A largely helical surface on which hydrophobic side chains lie among lysines and carboxylates poses a double chemical problem. A binder must cover the nonpolar carbon, yet any charged group that it strips of water needs a new partner. The surface considered here belongs to the putative mRNA interferase YoeB from Bacteroidota, and the binder is a 122-residue nanobody. All structures and outcomes below are computational predictions, untested by experiment.

The target sequence is: MTYNIFVSPIAENDIIRHKKDGQVKIVKKIDQLFSDIENNPFKGIGKPEQLNWYKLSRDSLEMWSRRIDKKHRLIYEVNRESGMVKILSAYGHYDDK

The starting nanobody is: QVQLQESGGGLVQAGGSLRLSCAASGSISSNAVMGWYRQAPGKEREFVATIGRIVEPQYADSVKGRFTISRDNAKNTVYLQMNSLKPEDTAVYYCAVTQIVDKATDEEKTYWGQGTQVTVSS

Structure prediction before any mutation:
């Protein structure tokens, strides 16, 4: 089963920021992550990790992360019921030490 | 293994156009990102353009607006349409494919073609 990806305005701006900064490797990695998420949002490259410290009111909605590089994470939301993935962020790290 | 073959290079007058092609064969991953790089005499290889499956293409500032990258996934072929060519575009153009070869470590490998000469005369 494949998922459909929707890139939020915030994440789209994050990608534009990487392009503007000349980050060719980062932009390539983001595309590779999108392709892998489209195939399986729960397993694959970037060390997928479910973000369990927030539970939404709907059981089918999950938050996940994947590693872009040392500095940046891809944050996305998976709706199992609709088969949709919403890319929420593609810049920065969620303050994890 | 991935093998790459470029074609479409040649000699063209400034202001002219060329279209490069690169056919990829072998084990091409669904996460493969394709691109073009170039190397002029006495200079280091430099980025020209990349195209993935989903994210919009990325271009070097020096070619933006003049070059267009595209891909045909059924043929595993990437193209570079080069318009408004300048003598500064003279270089050997290399096709590249970058893909993840180990999902556990995110290890990637870049495969390179042999290159095709583009010469832009004034």
């Amino acid at each position: 089963m494949t998922y459909n990806i929707f890139v939020s305005p915030i994440a789209e701006n994050d990608i534009i920021r990487h392009k503007k900064d000349g980050q060719v490797k980062i932009v390539k990695k983001i595309d590779q992550l999108f392709s892998d998420i489209e195939n399986n949002p729960f397993k694959g490259i970037g060390k997928p990790e479910q973000l369990n410290w927030y539970k939404l009111s709907r059981d089918s909605l999950e938050m996940w992360s994947r590693r872009i590089d040392k500095k940046h994470r891809l944050i996305y939301e998976v709706n199992r019921e609709s088969g949709m993935v919403k890319i929420l962020s593609a810049y920065g790290h969620y303050d994890d030490k | 293994q991935v093998q790459l073959q470029e074609s479409g290079g040649g000699l063209v007058q400034a202001g002219g156009s060329l279209r490069l092609s690169c056919a990829a064969s072998g084990s091409i991953s669904s996460n493969a990102v394709m691109g073009w790089y170039r190397q002029a005499p006495g200079k280091e290889r430099e980025f020209v353009a990349t195209i993935g499956r989903i994210v919009e293409p990325q271009y070097a500032d020096s070619v933006k607006g003049r070059f267009t990258i595209s891909r045909d996934n059924a043929k595993n072929t990437v193209y570079l349409q080069m318009n408004s060519l300048k003598p500064e575009d003279t270089a050997v153009y290399y096709c590249a494919v970058t893909q993840i070869v180990d999902k556990a470590t995110d290890e990637e490998k870049t495969y390179w073609g042999q290159g095709t000469q583009v010469t832009v005369s004034s």

Residues are numbered sequentially along each chain, without an antibody numbering scheme. In the starting model, CDR2 lies against the target from Lys19 to Glu38, CDR1 meets target Lys28 and Gln32, and CDR3 reaches target Lys29, Asp36 and Ile45. Each mutant is made from the best design so far and compared with it.

Introduced into the binder, valine 33 to proline and aspartate 106 to tyrosine give a predicted affinity that is severely compromised. No reliable complex emerges. In CDR1, Val33 originally rests on target Lys28 and Gln32, while Asp106 in CDR3 forms a salt bridge with target Lys29, lies against Ile45 and hydrogen bonds to the Gly46 backbone. Tyrosine lacks the charge and proline constrains the backbone, so either could be responsible.

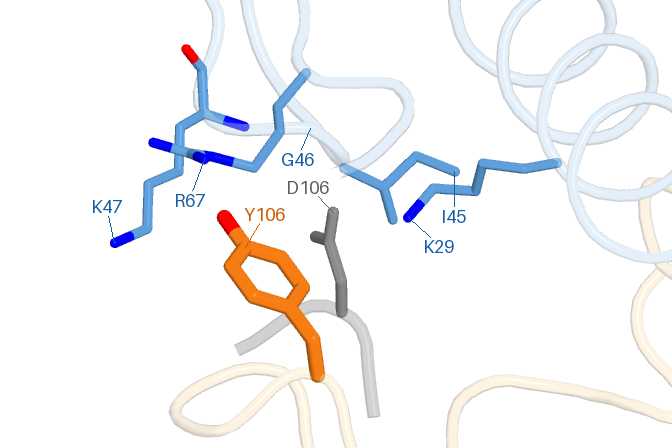
Aspartate 106 to tyrosine, overlaid on the earlier pose near target Lys29, Ile45 and Gly46, with the old side chain gray, the new one orange and target residues blue. In every panel, a dashed line is a polar contact in that particular model; the text follows the consensus of the predictions, so the two can differ.

After asparagine 31 to aspartate and arginine 53 to leucine, the binder is expected to hold the target far more loosely. Its placement becomes uncertain. Binder Asn31 normally leans on target Gln32, and binder Arg53 makes a backbone hydrogen bond to target Asp31. Both substitutions make the binder more negative, which may suit this acidic stretch poorly.

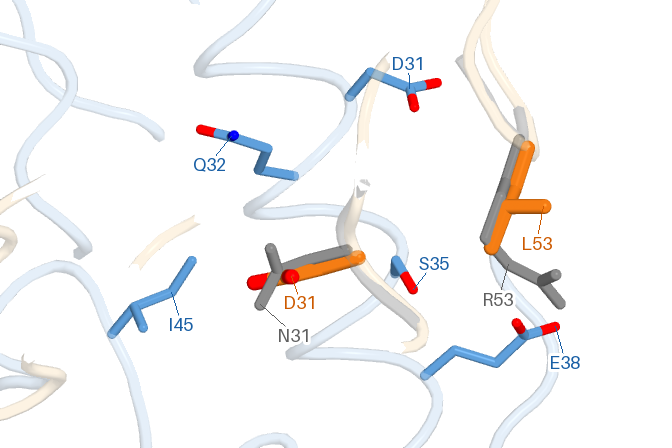
Asparagine 31 to aspartate and arginine 53 to leucine, near target Asp31, Gln32 and Glu38.

Isoleucine 54 to phenylalanine with glutamine 58 to valine seems, in the model, to help binding. At CDR2 position 54, the ring keeps the isoleucine's contacts with target Phe34 and Glu38 and its backbone hydrogen bond to Asp31, while adding packing against Ile5, Asp31 and Ser35. Binder Val58 retains target Lys19 and Val27 but gives up Val24. Nearby, binder Arg53 gains a salt bridge to target Glu38, and binder Val55 reaches target Val27. Broader coverage by the ring is a plausible cause, although the substitutions are not separated. Both are carried forward.

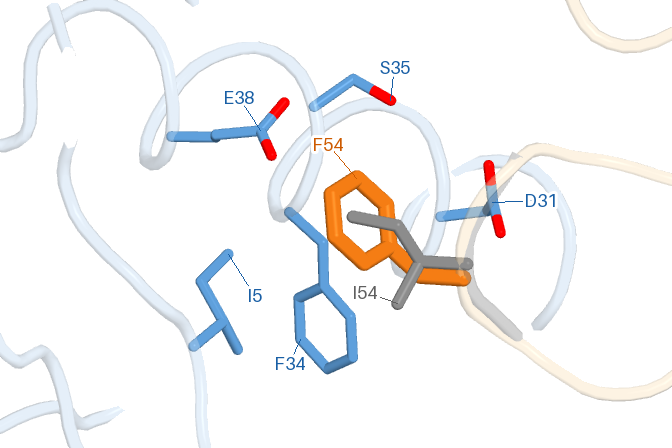
Isoleucine 54 to phenylalanine, with target Ile5, Asp31, Phe34, Ser35 and Glu38.

Glycine 52 to aspartate with phenylalanine 54 to isoleucine pushes predicted binding sharply downward. The model finds no dependable arrangement. Binder Gly52 only grazes target Asp31, so an aspartate there could bring both crowding and like-charge repulsion, just as the ring over target Phe34 is withdrawn.

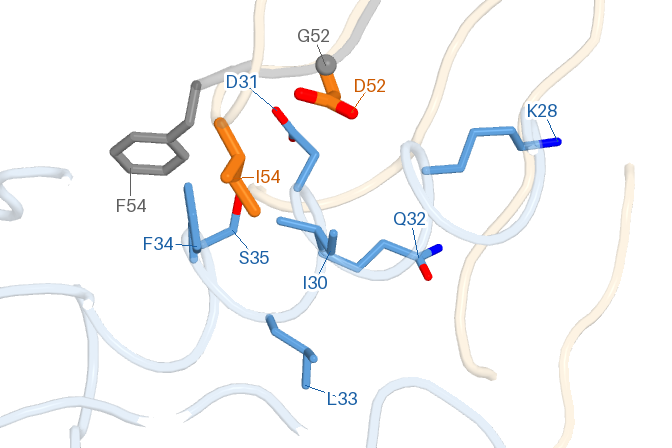
Glycine 52 to aspartate and phenylalanine 54 to isoleucine, overlaid on the earlier pose near target Asp31 and Phe34.

For the modelled complex, proline 57 to leucine with lysine 103 to tyrosine is a strongly affinity-reducing change. The binding mode is left undefined. Binder Pro57 by now makes little contact with target Lys19, but may help shape CDR2. Lys103 in CDR3 lies along target Gly44 and Ile45 and pairs with Asp36, a salt bridge that tyrosine cannot supply.

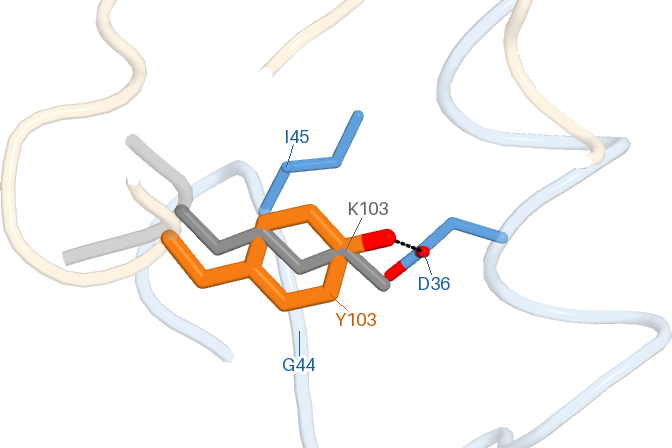
Lysine 103 to tyrosine, with target Asp36, Gly44 and Ile45.

The mutant carrying threonine 50 to serine and valine 55 to serine behaves in prediction as a much poorer binder. It cannot be docked with confidence. Binder Thr50 merely brushes target Val24 and Lys28, whereas binder Val55 sits against target Val27, Asp31 and Phe34. A small hydroxyl side chain would probably leave that largely nonpolar patch underfilled.

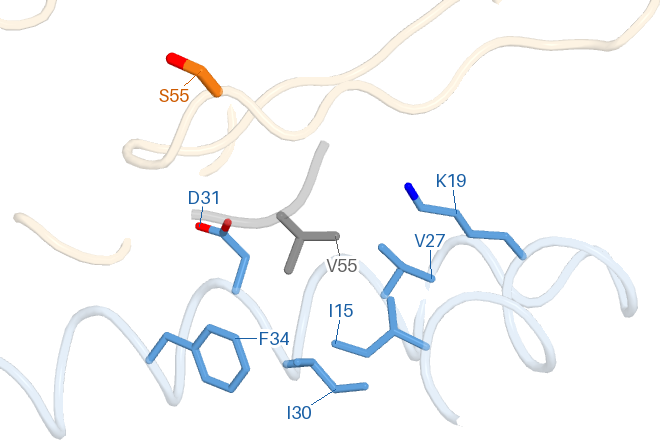
Valine 55 to serine, overlaid on the earlier pose near target Val27, Asp31 and Phe34.

Phenylalanine 54 to valine and threonine 98 to isoleucine together give a greatly weakened predicted affinity. No trustworthy geometry results. Valine is probably too short to span target Ile5 and Phe34 as the ring does, and isoleucine adds bulk and removes a hydroxyl where CDR3 meets target Lys28.

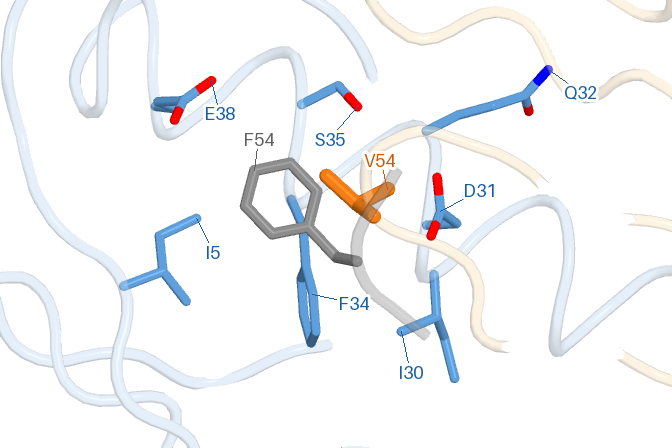
Phenylalanine 54 to valine, overlaid on the earlier pose near target Ile5, Phe34 and Glu38.

After valine 33 to threonine and phenylalanine 54 to arginine, the computed hold on the target is much looser. The new contacts cannot be resolved. Threonine puts a hydroxyl where binder Val33 offers a methyl, near target Lys28 and Gln32. Arginine might in principle pair with target Glu38, but would also set a charge beside Ile5 and Phe34.

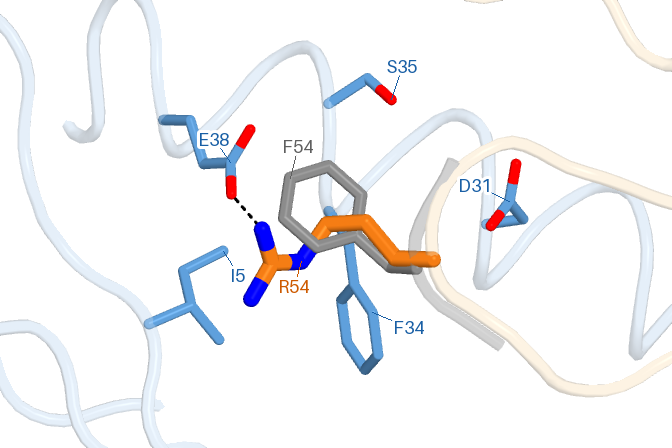
Phenylalanine 54 to arginine, with target Ile5, Asp31, Phe34 and Glu38.

Valine 33 to isoleucine with aspartate 106 to asparagine appears to hurt predicted binding badly. Although both are conservative, the complex loses definition. The extra carbon may crowd target Lys28 and Gln32, and asparagine keeps the shape of aspartate without the charge that complements target Lys29.

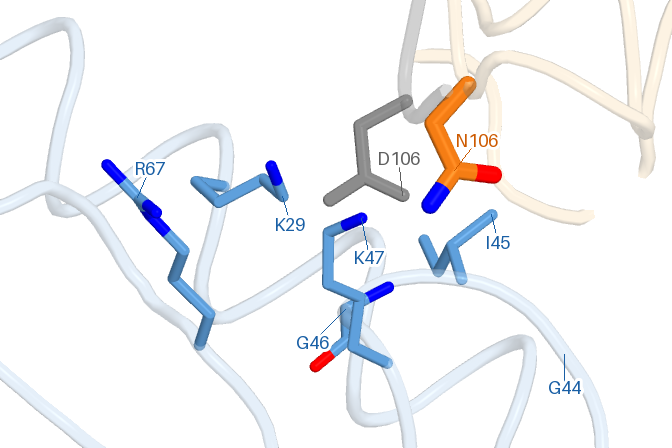
Aspartate 106 to asparagine, overlaid on the earlier pose near target Lys29, Ile45 and Gly46.

Asparagine 31 to valine with phenylalanine 54 to tyrosine drives computed binding steeply down. No firm placement is obtained. Valine removes a polar group beside target Gln32, while tyrosine preserves the ring but adds a hydroxyl that may fit poorly near target Ile5 and Phe34. Aromatic character alone evidently does not secure this mutant.

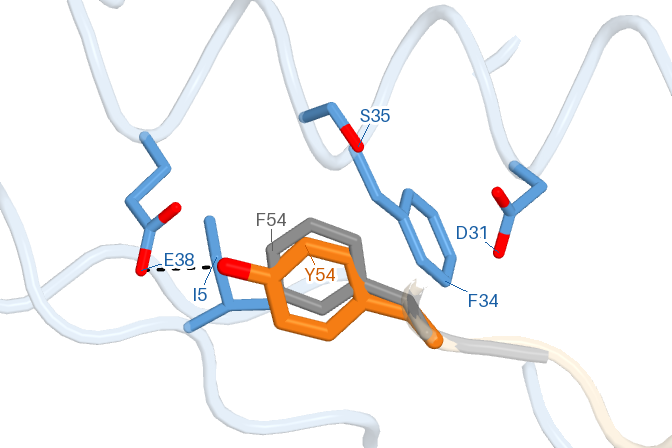
Phenylalanine 54 to tyrosine, with target Ile5, Phe34, Ser35 and Glu38.

In complex with the target, valine 55 to isoleucine with glutamine 99 to glutamate is predicted to be an affinity-enhancing change. Binder Ile55 keeps the valine's packing on target Val27, Asp31 and Phe34 and its backbone hydrogen bond, and extends to Ile15 and Ile30, apparently filling spare hydrophobic space. In CDR3, Glu99 skims target Gln32 just as glutamine does, while Glu108 gains a salt bridge to target Lys28. Either substitution may contribute, and both are kept.

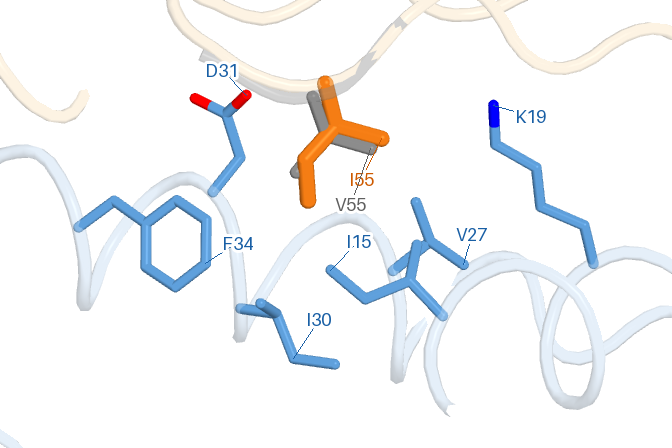
Valine 55 to isoleucine, with target Ile15, Val27, Ile30 and Phe34.

The mutant with phenylalanine 54 to isoleucine and glutamate 99 to valine behaves as a heavily compromised binder in the model. Binder Ile54 keeps the backbone hydrogen bond to target Asp31 but packs only against Phe34, and neighbouring Ile55 loses target Val27. Binder Val99 makes no lasting contact. Since the glutamate has so little contact to lose, the shrunken CDR2 footprint is the likelier explanation.

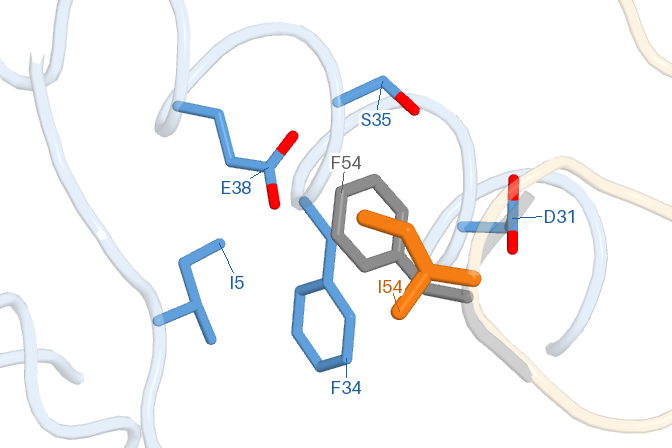
Phenylalanine 54 to isoleucine, with target Ile5, Asp31, Phe34 and Glu38.

Introduced together, phenylalanine 54 to arginine and aspartate 106 to asparagine leave the expected affinity far lower. The model settles on no clear orientation. This mutant gives up both the ring against target Phe34 and the charge facing target Lys29, and their shares of the loss cannot be told apart.

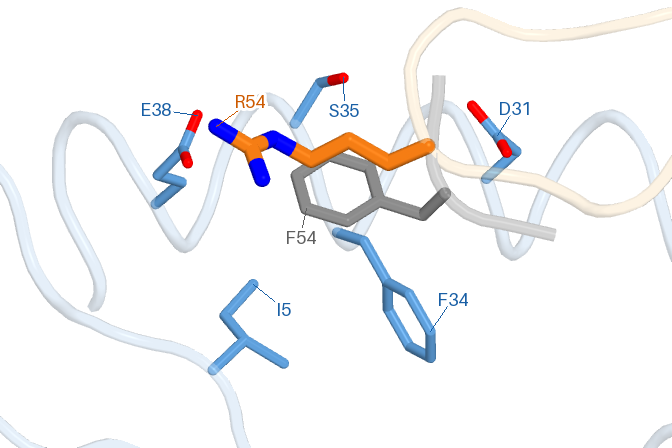
Phenylalanine 54 to arginine, overlaid on the earlier pose near target Ile5, Phe34 and Glu38.

After asparagine 31 to threonine and aspartate 106 to glycine, the binder is predicted to grip the target much less tightly. Binder Thr31 preserves the contact with target Gln32. Binder Gly106, however, scarcely reaches target Lys29, and the aspartate's salt bridge, Ile45 packing and hydrogen bond to Gly46 all disappear. Binder Glu108 picks up a salt bridge to target Lys29, apparently without making up the difference.

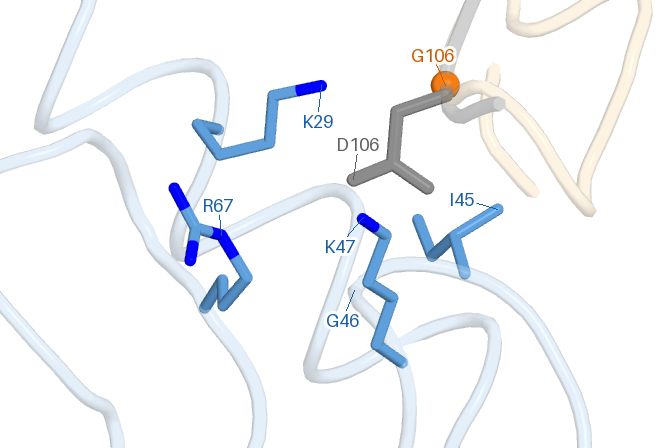
Aspartate 106 to glycine, with target Lys29, Ile45 and Gly46.

Serine 30 to tryptophan with isoleucine 55 to leucine seems very damaging to modelled binding. The interface is no longer reliably predicted. Ser30 in CDR1 makes a backbone hydrogen bond to target Ser35, where an indole may be too bulky. Leucine matches isoleucine in size but branches differently, and may fit less well among target Ile15, Val27 and Ile30.

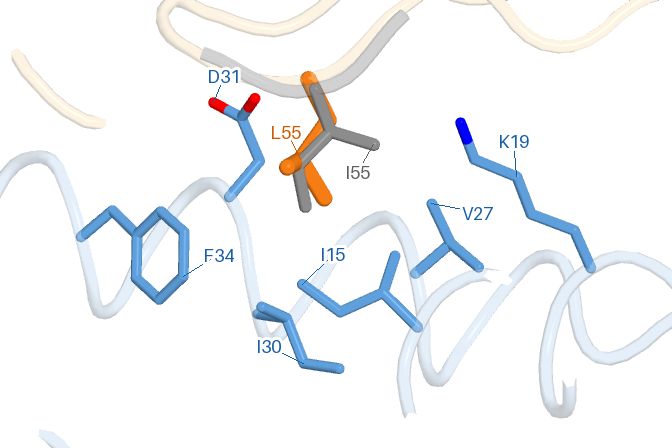
Isoleucine 55 to leucine, overlaid on the earlier pose near target Ile15, Val27, Ile30 and Phe34.

Asparagine 31 to threonine with glutamate 56 to serine pushes predicted binding upward. Binder Thr31 again rests on target Gln32, as asparagine does. In CDR2, Ser56 keeps the glutamate's backbone hydrogen bond to target Lys19 and adds a further hydrogen bond to it, while Pro57 regains its own backbone bond to that lysine. The glutamate forms no salt bridge there, so a short hydroxyl side chain may simply fit better. Both substitutions are retained. That threonine is tolerated here also suggests that glycine 106 causes the loss in their earlier pairing.

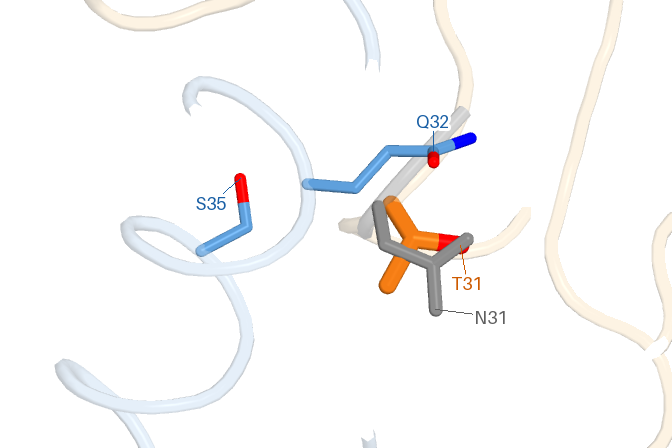
Asparagine 31 to threonine, with target Gln32 and Ser35.

For the bound nanobody, valine 33 to threonine with phenylalanine 54 to isoleucine is computed to reduce affinity greatly. Binder Thr33 keeps target Lys28 but loses Gln32, and binder Ile54 retains its backbone bond and target Phe34 and Glu38 but no longer reaches Ile5 or Ser35. The loosening spreads, as binder Ile55 leaves target Val27, Pro57 loses its bond to target Lys19, and Lys103 stops packing on target Asp36. A new hydrogen bond from binder Glu108 to target Gln32 does not appear to compensate.

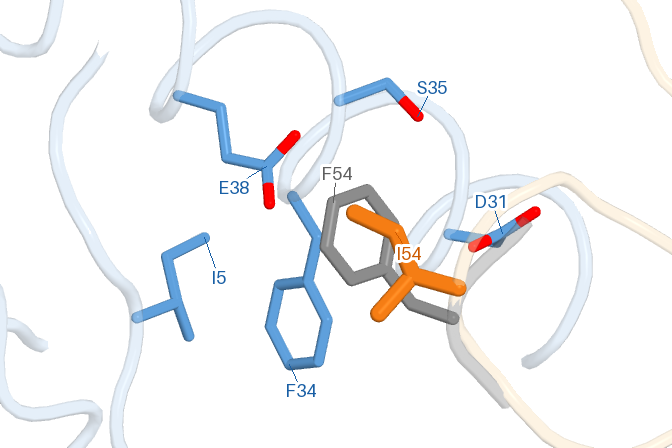
Phenylalanine 54 to isoleucine, with target Ile5, Phe34, Ser35 and Glu38.

The mutant bearing lysine 103 to arginine and aspartate 106 to phenylalanine is modelled as a far weaker binder. It yields no credible bound structure. Arginine preserves the positive charge facing target Asp36, albeit with a broader tip. Phenylalanine could lie on target Ile45 but can neither pair with Lys29 nor hydrogen bond to Gly46, making it the more likely cause.

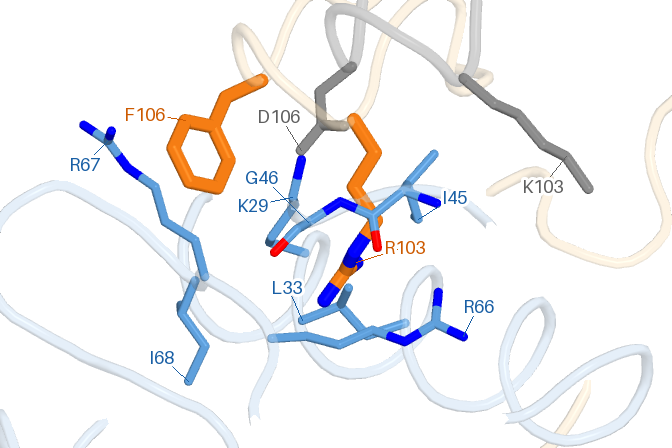
Lysine 103 to arginine and aspartate 106 to phenylalanine, overlaid on the earlier pose near target Lys29, Ile45 and Gly46.

The best design overall combines asparagine 31 to threonine, isoleucine 54 to phenylalanine, valine 55 to isoleucine, glutamate 56 to serine, glutamine 58 to valine and glutamine 99 to glutamate. It is predicted to bind far better than the starting nanobody, with a confidently modelled interface.

Its sequence is: QVQLQESGGGLVQAGGSLRLSCAASGSISSTAVMGWYRQAPGKEREFVATIGRFISPVYADSVKGRFTISRDNAKNTVYLQMNSLKPEDTAVYYCAVTEIVDKATDEEKTYWGQGTQVTVSS

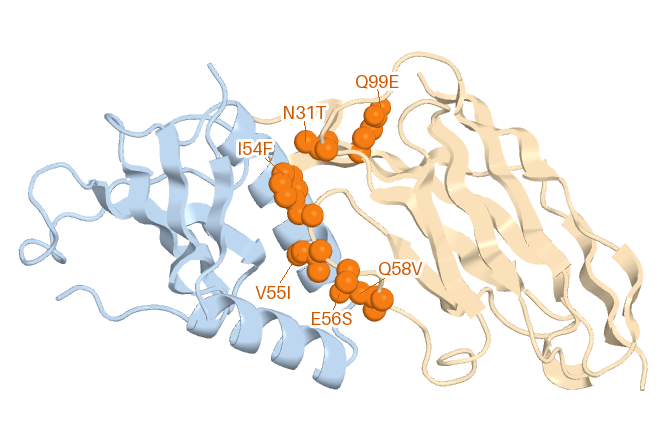
The whole final complex, with the target pale blue, the binder pale orange and side chains that differ from the start as orange spheres.

Because the substitutions come in pairs, preferences at single positions remain inferences. The predictions favor a hydrophobic core in CDR2, with phenylalanine at 54 spanning target Ile5 and Phe34, isoleucine at 55 reaching target Ile15, Val27 and Ile30, and both backbones bonded to target Asp31. Around this core they favor a small hydroxyl side chain at binder position 56 for target Lys19, and valine at 33 against target Lys28 and Gln32. They also favor matched charges, with binder Arg53, Lys103, Asp106 and Glu108 facing target Glu38, Asp36, Lys29 and Lys28, respectively. On this evidence, a design should avoid smaller or more polar side chains at 54 and 55, added bulk or charge at Gly52, and any loss of the carboxylate at 106.